# Reshaping an antibody against a single-stranded DNA-binding protein

The surface covered by this antibody Fv combined a short acidic loop, a strand bearing two neighboring histidines, and one face of a helix, with several arginines around the rim. It belonged to a single-stranded DNA-binding protein from Actinomycetes. All structures here were modeled, so every effect on binding is a prediction rather than a measurement.

Target sequence: MSGETTTTVVGNLTDDPELHHTPVGPVVSFTVATAARVLDRASGEWKDGDPLFLRCSLWHTPAEHAAASLHRGARVIVTGRLRQRSFETPGGEKRTVIELAADEVGASLRFAPTRVRLPLRDASDGVTPASA

Starting antibody: VH: EVQLQESGPSLVKPSQTLSLTCSVTGDSVTSKTWSWIRKFPGNKLEYMGYINYEGDTYYHPSLKSRISITRDTSKNQYYLQLNSVTTEDTATYYCASLTGKVWGAGTTVTVSS VL: DIVLTQSPATLSVTPGDSVSLSCRASQSISFFLHWYQQKSHESPRLLIKYAENLESGIPSRFSGSGSGTDFTLSINSVETEDFGMYFCQQVSSSTYTFGGGTKLEIK

A model of the two together, with the target as the first chain:
Amino acid sequence: MSGETTTTVVGNLTDDPELHHTPVGPVVSFTVATAARVLDRASGEWKDGDPLFLRCSLWHTPAEHAAASLHRGARVIVTGRLRQRSFETPGGEKRTVIELAADEVGASLRFAPTRVRLPLRDASDGVTPASA
Amino acid sequence: EVQLQESGPSLVKPSQTLSLTCSVTGDSVTSKTWSWIRKFPGNKLEYMGYINYEGDTYYHPSLKSRISITRDTSKNQYYLQLNSVTTEDTATYYCASLTGKVWGAGTTVTVSS
Amino acid sequence: DIVLTQSPATLSVTPGDSVSLSCRASQSISFFLHWYQQKSHESPRLLIKYAENLESGIPSRFSGSGSGTDFTLSINSVETEDFGMYFCQQVSSSTYTFGGGTKLEIK
């Protein structure tokens, strides 16, 4: 997969996730605010820099779980592939954005506990382990 | 702090186009997915459609031939157009965030000759 | 379309009573159900998302339960401010549908 950048970002949701149902399946979008670590030259210590805001998307069953589990302010660990996307606004201005095509999203336990909500089990279904 | 406010005509004649505006304050119209929802006389709610942060739209299948949702990022507004209205389109129209956390106050539109 | 049937259509109670409102789906929607309150001359207010998750700022006397096709909104010790309409909404498919509502009114 030459040319793709795989990364892990950790940060807080700026708002509740948005779940969309598309013809090819469910997708959730959310933005993670993450602070870059920078070296403070005066003290020699690492400090949080200005936040980076990264829009993320996650597909299929994990998207539904993320929408039901996460909220504004939740601290998350997201792994995925960084993508640069360029487009032109209706006014003709060219814009470039960096987005994360997420593969996994997890709640960070660094500052708060979380509860594992077991998937719904229907007697006729049996897809529960795949959601874990 | 996110606030939504609908505006537009309160009376529209049959066969005309209903045009409504939602003004967004406290957030950018491109930061979220925004919806139009209407409430008919008799308290029936119908989800009409949305426009997402990329400008992609979704429309309820029963409205798909008549509905258009657009936005203007410079005015921080998004819009509803509903063509060829009939008296059955008489309703209170709401703008709302996709998640349902934020709603406008609603605007009542009567379709009558 | 997924049809949501709310019952009863009207529920008359005295402040302090505990009540349950029903929403039944025509097919399984897993846990993808929201509950809204709408008082006269106001816009809808989100109470519960995804069957059981209380929205921020909503009093803890409200709770939601259920999955699959049968869902319940419970109000423990109704207060005078709670009277109004209650709607459920399914969000399991792209055609989001609402129930017909339950009117909670003072006896």
């Amino acid at each position: 997969m030459s040319g793709e950048t795989t990364t892990t970002v950790v940060g807080n949701l700026t708002d509740d996730p948005e779940l969309h149902h598309t013809p090819v399946g469910p997708v959730v979008s959310f933005t993670v605010a993450t602070a870059a670590r920078v070296l403070d030259r005066a003290s020699g210590e690492w400090k949080d820099g200005d936040p980076l805001f990264l829009r993320c998307s996650l597909w299929h069953t994990p998207a539904e779980h993320a929408a039901a589990s996460l909220h504004r302010g939740a601290r998350v660990i997201v792994t995925g592939r960084l993508r640069q996307r360029s487009f032109e606004t209706p006014g003709g201005e060219k814009r470039t954005v960096i987005e994360l095509a997420a593969d996994e999203v997890g709640a960070s336990l660094r500052f708060a506990p979380t509860r594992v909500r077991l998937p719904l089990r229907d007697a006729s279904d049996g897809v529960t382990p795949a959601s874990a | 702090e996110v606030q939504l406010q609908e505006s537009g005509p309160s009376l529209v004649k049959p066969s005309q186009t209903l045009s409504l505006t939602c003004s967004v304050t406290g957030d950018s119209v491109t930061s979220k997915t925004w919806s139009w929802i209407r409430k008919f006389p008799g308290n029936k709610l119908e989800y009409m459609g949305y426009i997402n942060y990329e400008g992609d739209t979704y429309y309820h299948p029963s409205l798909k031939s008549r509905i258009s949702i657009t936005r203007d990022t410079s005015k921080n507004q998004y819009y509803l157009q509903l063509n060829s209205v009939t008296t059955e389109d008489t309703a209170t129209y709401y703008c709302a965030s996709l998640t349902g956390k934020v709603w406008g106050a609603g605007t009542t539109v009567t379709v009558s000759s | 379309d997924i049809v949501l049937t709310q019952s009863p259509a009207t529920l008359s109670v005295t402040p302090g009573d505990s009540v349950s409102l029903s929403c039944r789906a025509s097919q399984s929607i897993s846990f993808f159900l929201h509950w809204y309150q709408q008082k006269s001359h106001e816009s809808p207010r989100l109470l519960i998302k995804y069957a059981e998750n209380l929205e921020s700022g909503i009093p803890s006397r409200f709770s939601g339960s259920g999955s699959g096709t049968d869902f319940t909104l419970s109000i423990n010790s109704v207060e005078t401010e709670d009277f109004g309409m209650y709607f459920c909404q399914q969000v399991s498919s792209s055609t989001y549908t609402f129930g017909g509502g339950t009117k909670l009114e003072i006896k």

Antibody residues carry a VH or VL label and are numbered sequentially along each chain, not by an antibody scheme. Unlabeled residues belong to the target. At the outset, VH lay over D15, E18 and H20, while VL reached D16, H21 and the helix from E64 to A68. Each round was compared with the parent, meaning the best design up to that point.

1. Replacing Y with N at VL position 50, in CDR-L2, was computed to be strongly unfavorable. The tyrosine had rested against A67 and A68, whose small side chains leave room for a flat ring on the helix. Asparagine, short and polar, probably could not cover that patch, and the variant had no reliable docked arrangement.

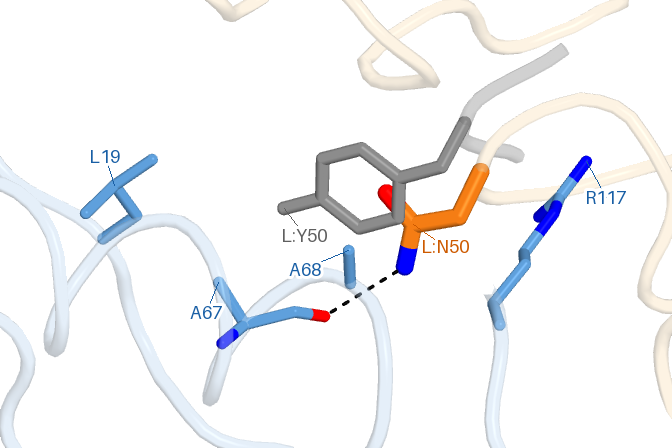
VL Y to N at position 50 near target L19, A67, A68 and R117, with the old side chain gray, the new one orange and target residues blue. Each close-up shows one of several predicted models, with close polar atoms joined by dashes; the text goes by what most predictions agree on, which may be fewer bonds.

2. Two CDR-L2 replacements, E to S at VL position 52 and N to M at VL position 53, came out far behind in the prediction. VL E52 had formed a salt bridge with R117, and VL N53 a hydrogen bond to the backbone of A68. Serine lacks the charge and methionine the amide. The model could not place this variant with confidence, and either loss might have been responsible.

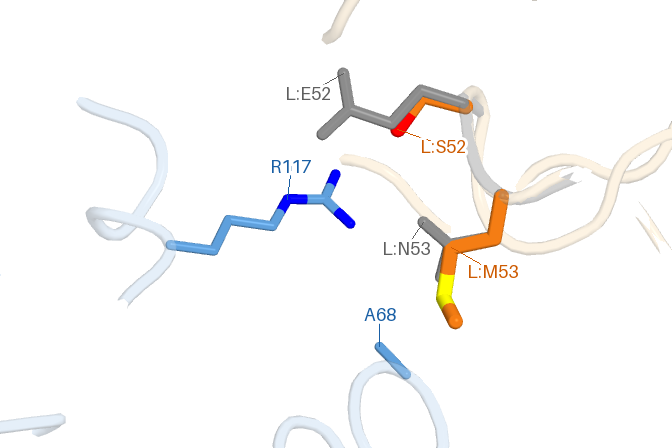
VL E to S at position 52 and N to M at position 53, laid onto the parent's pose beside A68 and R117.

3. Y to M at VL position 50 also fell far behind in the prediction, with no dependable binding geometry. Methionine is hydrophobic but flexible, which suggested that covering A67 and A68 took a rigid, flat side chain as well as a nonpolar one.

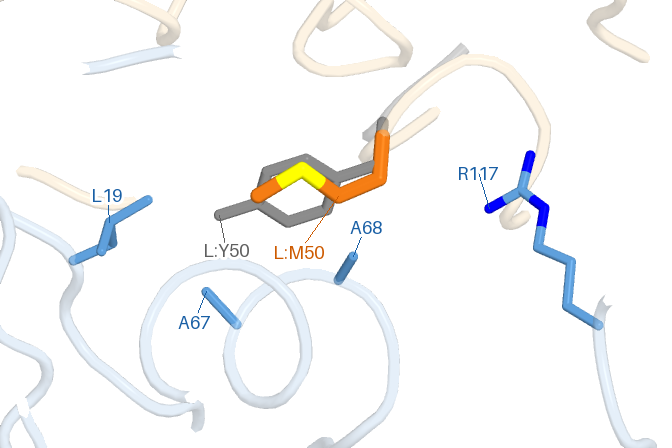
VL Y to M at position 50, with L19, A67, A68 and R117.

4. F to W at VL position 31, in CDR-L1, was computed to be roughly neutral. Phenylalanine had touched A68 and R117. Tryptophan kept A68 and exchanged R117 for H65 and L120, while VL F32 picked up L19. The larger ring fitted without a clear benefit, so the parent stayed.

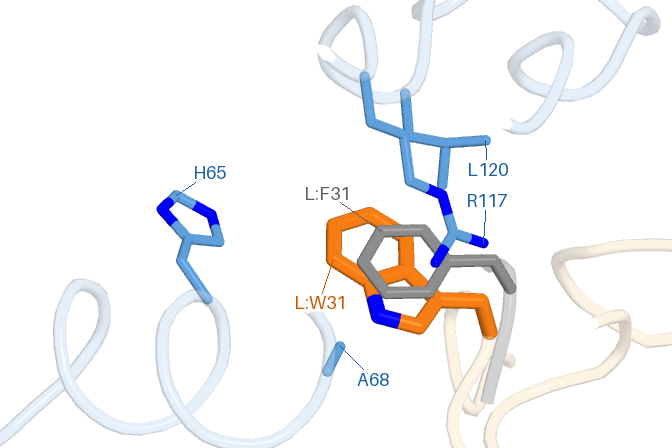
VL F to W at position 31, among H65, A68, R117 and L120.

5. Combining K to H at VH position 32 with Y to V at VL position 50 was computed to be highly unfavorable. The CDR-H1 lysine had paired with D15, a job poorly suited to a shorter, mostly neutral histidine, and valine removed the ring over A67 and A68. No trustworthy complex emerged, and the two effects could not be separated.

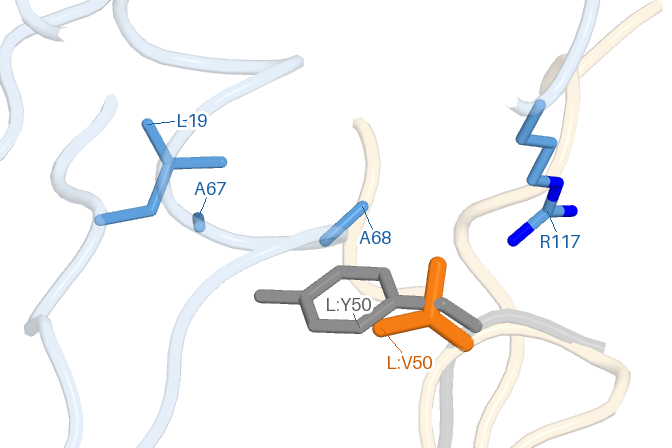
VL Y to V at position 50, laid onto the parent's pose near L19, A67, A68 and R117.

6. With V to Q at VL position 91, in CDR-L3, the design came out behind in the prediction. Valine had only grazed H21, yet the glutamine variant's placement was uncertain. So slight a contact did not explain the setback.

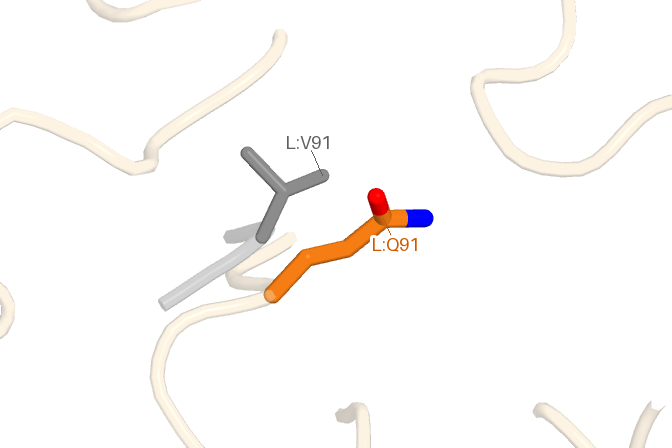
VL V to Q at position 91, with no target residue close enough to draw.

7. N to F at VH position 52, in CDR-H2, came out about level in the prediction. Asparagine had scarcely reached H20, whereas phenylalanine leaned against it, and VH Y50 gained a hydrogen bond to the backbone of H21. The extra contacts brought no clear advantage, and the replacement was not kept.

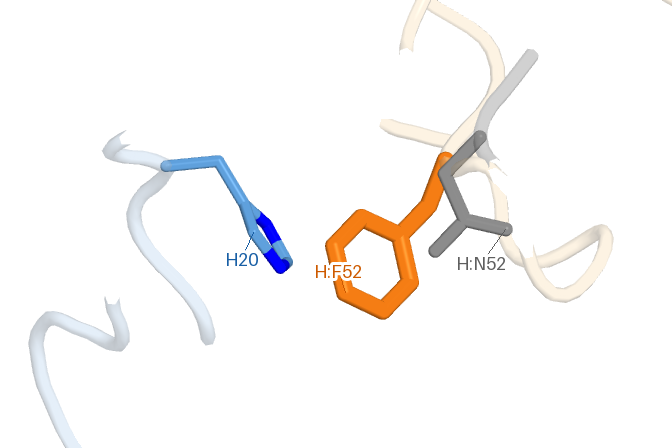
VH N to F at position 52, beside H20.

8. On its own, K to Y at VH position 32 was computed to be strongly unfavorable. An uncharged tyrosine cannot reproduce the salt bridge to D15, a likely reason that the model found no convincing way to dock the variant.

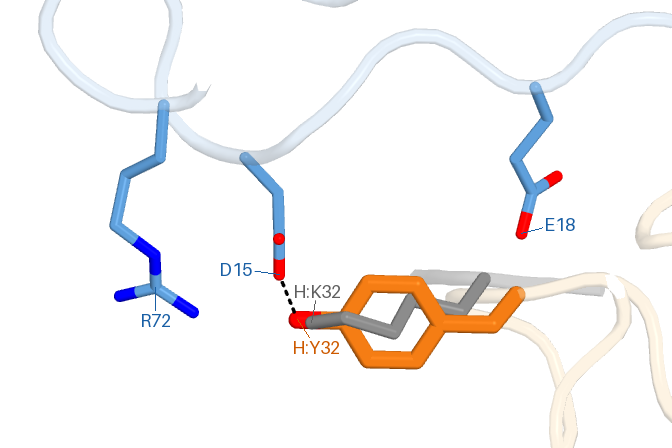
VH K to Y at position 32, with D15, E18 and R72.

9. In CDR-H3, L to F at VH position 98 together with K to H at VH position 101 came out ahead in the prediction. Leucine had contacted only H20, but phenylalanine spread across E18, L19 and H20, plausibly because a broad ring lies well along a strand. VH 101 stayed peripheral, trading a faint contact with D16 for one with R72. Nearby, VH Y50 took over from VH T33 in hydrogen bonding to H20, VL F32 reached L19, and VL V91 gained a backbone hydrogen bond to H21. VL F31 lost R117 and VL S94 lost H21. Both replacements were carried forward, though this round could not divide the credit.

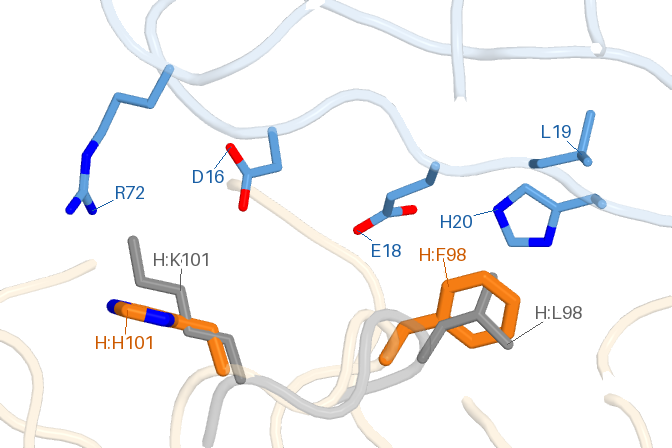
VH L to F at position 98 and K to H at position 101, with D16, E18, L19, H20 and R72.

10. Reversing a charge, with K to E at VH position 32, put the design far behind in the prediction. Lysine had both nestled against D15 and formed a salt bridge with it. Glutamate would be expected to repel that aspartate, and the docking became unreliable.

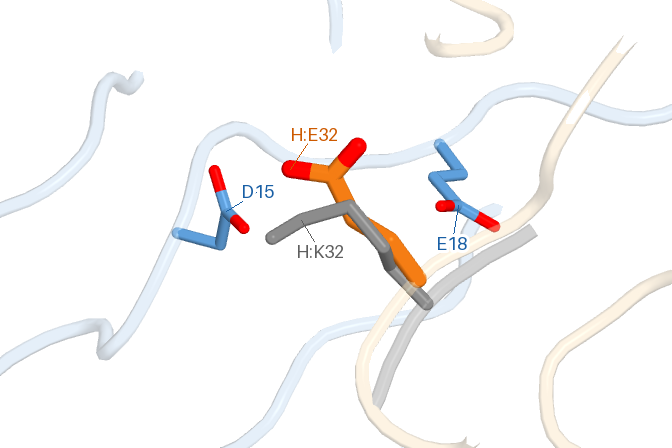
VH K to E at position 32, laid onto the parent's pose near D15 and E18.

11. The CDR-L3 pair S to Y at VL position 93 and Y to H at VL position 96 was computed to be unfavorable. VL 93 merely brushed H21 before and after. VL Y96 had sat against H21, but the smaller histidine held no consistent target contact. The antibody shifted, and the backbone hydrogen bond from VL V91 to H21 disappeared. A looser hold on H21 was a plausible cause, although neither replacement was tested alone.

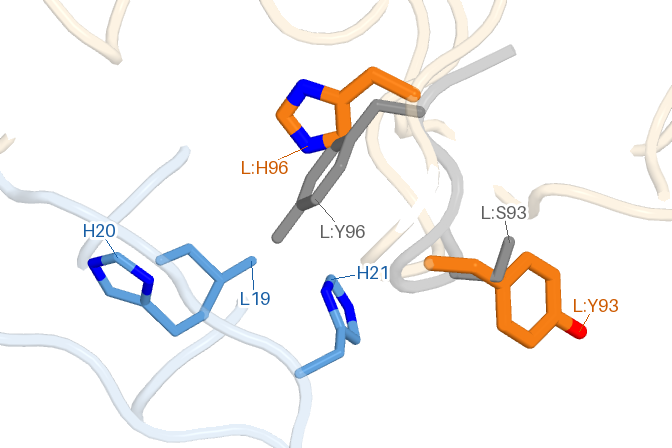
VL S to Y at position 93 and Y to H at position 96, near L19, H20 and H21.

12. V to R at VL position 91 was computed to be favorable and entered the parent. Valine's backbone hydrogen bond to H21 gave way to a marginal contact, and VL Y96 lost its packing against H21. These contacts did not account for the gain, or for arginine faring better than glutamine had in an earlier parent.

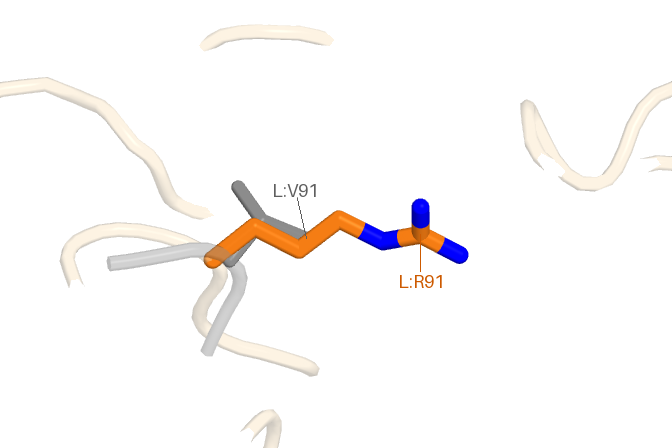
VL V to R at position 91, with no target residue near enough to be shown.

13. Reverting F to L at VH position 98 came out behind in the prediction. Leucine touched only E18, where the ring had covered L19 and H20 as well. Because VH H101 remained in place, this round showed that the phenylalanine contributed in its own right, probably through its wider coverage.

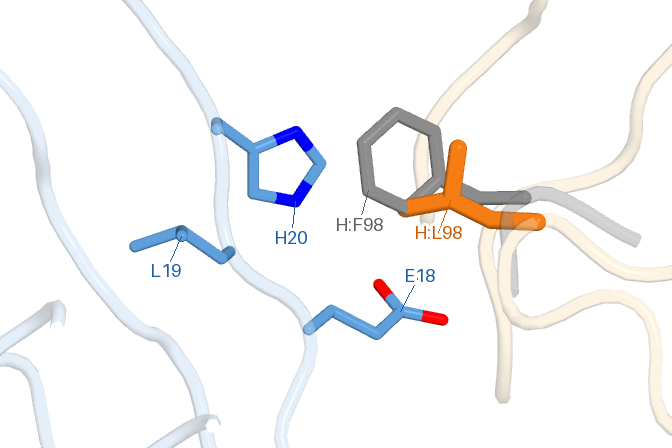
VH F to L at position 98, against E18, L19 and H20.

14. K to Y at VH position 32, repeated on the updated parent, was again computed to be highly unfavorable. The lysine's partner was still D15, and without that pairing the model settled on no credible complex. The intervening replacements had apparently not eased the need for a positive charge here.

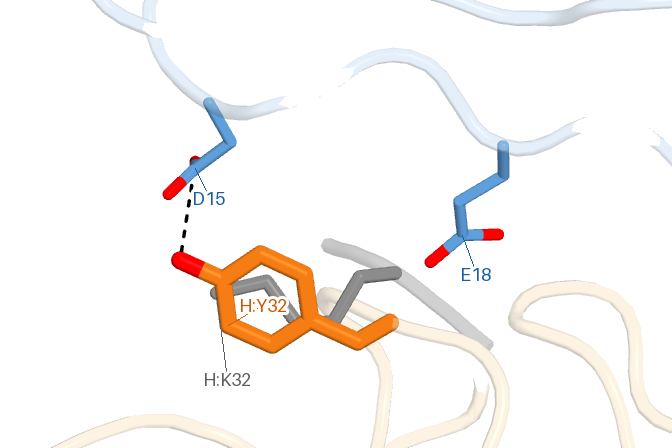
VH K to Y at position 32 in the updated parent, with D15 and E18.

15. Y to F at VL position 50 left the prediction essentially unchanged, and tyrosine was retained. Phenylalanine covered A67 and A68 just as tyrosine had. Set beside the asparagine and methionine results, this suggested that the aromatic ring mattered and its hydroxyl was dispensable.

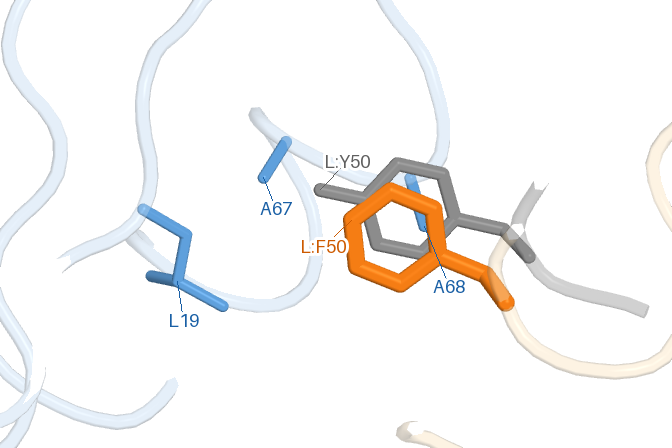
VL Y to F at position 50, with L19, A67 and A68.

16. F to L at VL position 32, in CDR-L1, came out ahead in the prediction and was kept. Phenylalanine had touched L19 and E64, and leucine retained only E64. However, VL F31 gained E64 and H65, VL Y96 returned to H21, and VL E55 no longer sat close to the like-charged D16. The smaller side chain may have let its neighbors settle more comfortably.

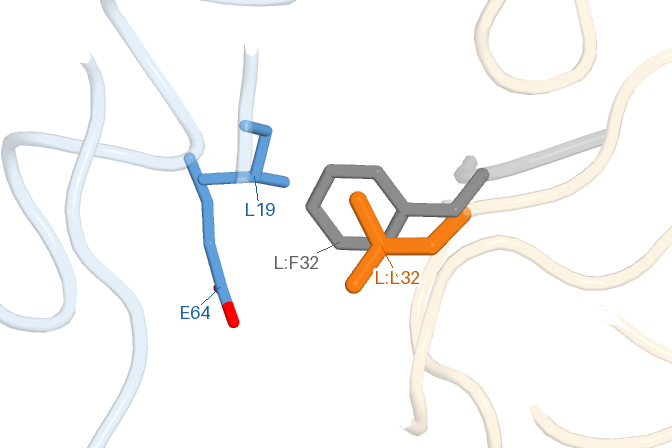
VL F to L at position 32, near L19 and E64.

The best design overall carried VH F98, VH H101, VL L32 and VL R91. It came out far ahead of the starting antibody in the prediction, although confidence in its modeled interface was only moderate. In that model, VL R91 made a backbone hydrogen bond to H21.

Final antibody: VH: EVQLQESGPSLVKPSQTLSLTCSVTGDSVTSKTWSWIRKFPGNKLEYMGYINYEGDTYYHPSLKSRISITRDTSKNQYYLQLNSVTTEDTATYYCASFTGHVWGAGTTVTVSS VL: DIVLTQSPATLSVTPGDSVSLSCRASQSISFLLHWYQQKSHESPRLLIKYAENLESGIPSRFSGSGSGTDFTLSINSVETEDFGMYFCQQRSSSTYTFGGGTKLEIK

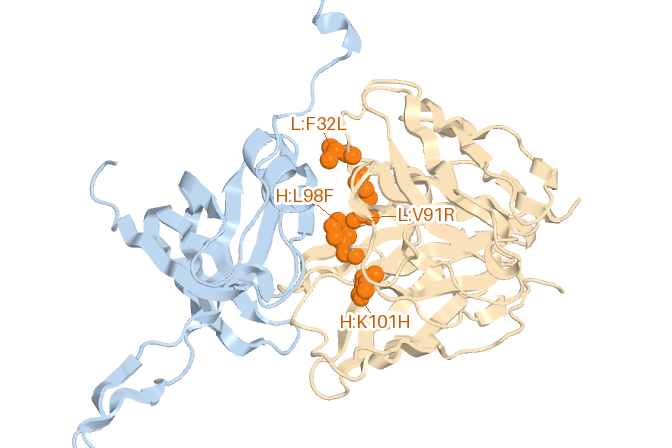
The whole final complex, with the target pale blue, the antibody pale orange and side chains that differ from the start as orange spheres.

For this target, the predictions favored a lysine at VH 32 to pair with D15, an aromatic ring at VL 50 over A67 and A68, and phenylalanine at VH 98 along E18 to H20. They also favored keeping VL E52 and VL N53, facing R117 and the A68 backbone, and VL Y96 beside H21, though these were only changed in pairs. VL 32 did better with leucine than with phenylalanine, and VL 91 with arginine, for reasons the contacts left open. Untested but persistent contacts included VH T33 with E18, VH Y50 with H20, VH E54 with R85 and VL K49 with D16.

The predictions argued against neutralizing or reversing the charge at VH 32, removing the ring at VL 50, or shrinking VH 98 back to leucine. Extra aromatic bulk at VL 31 or VH 52 was tolerated but brought no clear computed gain.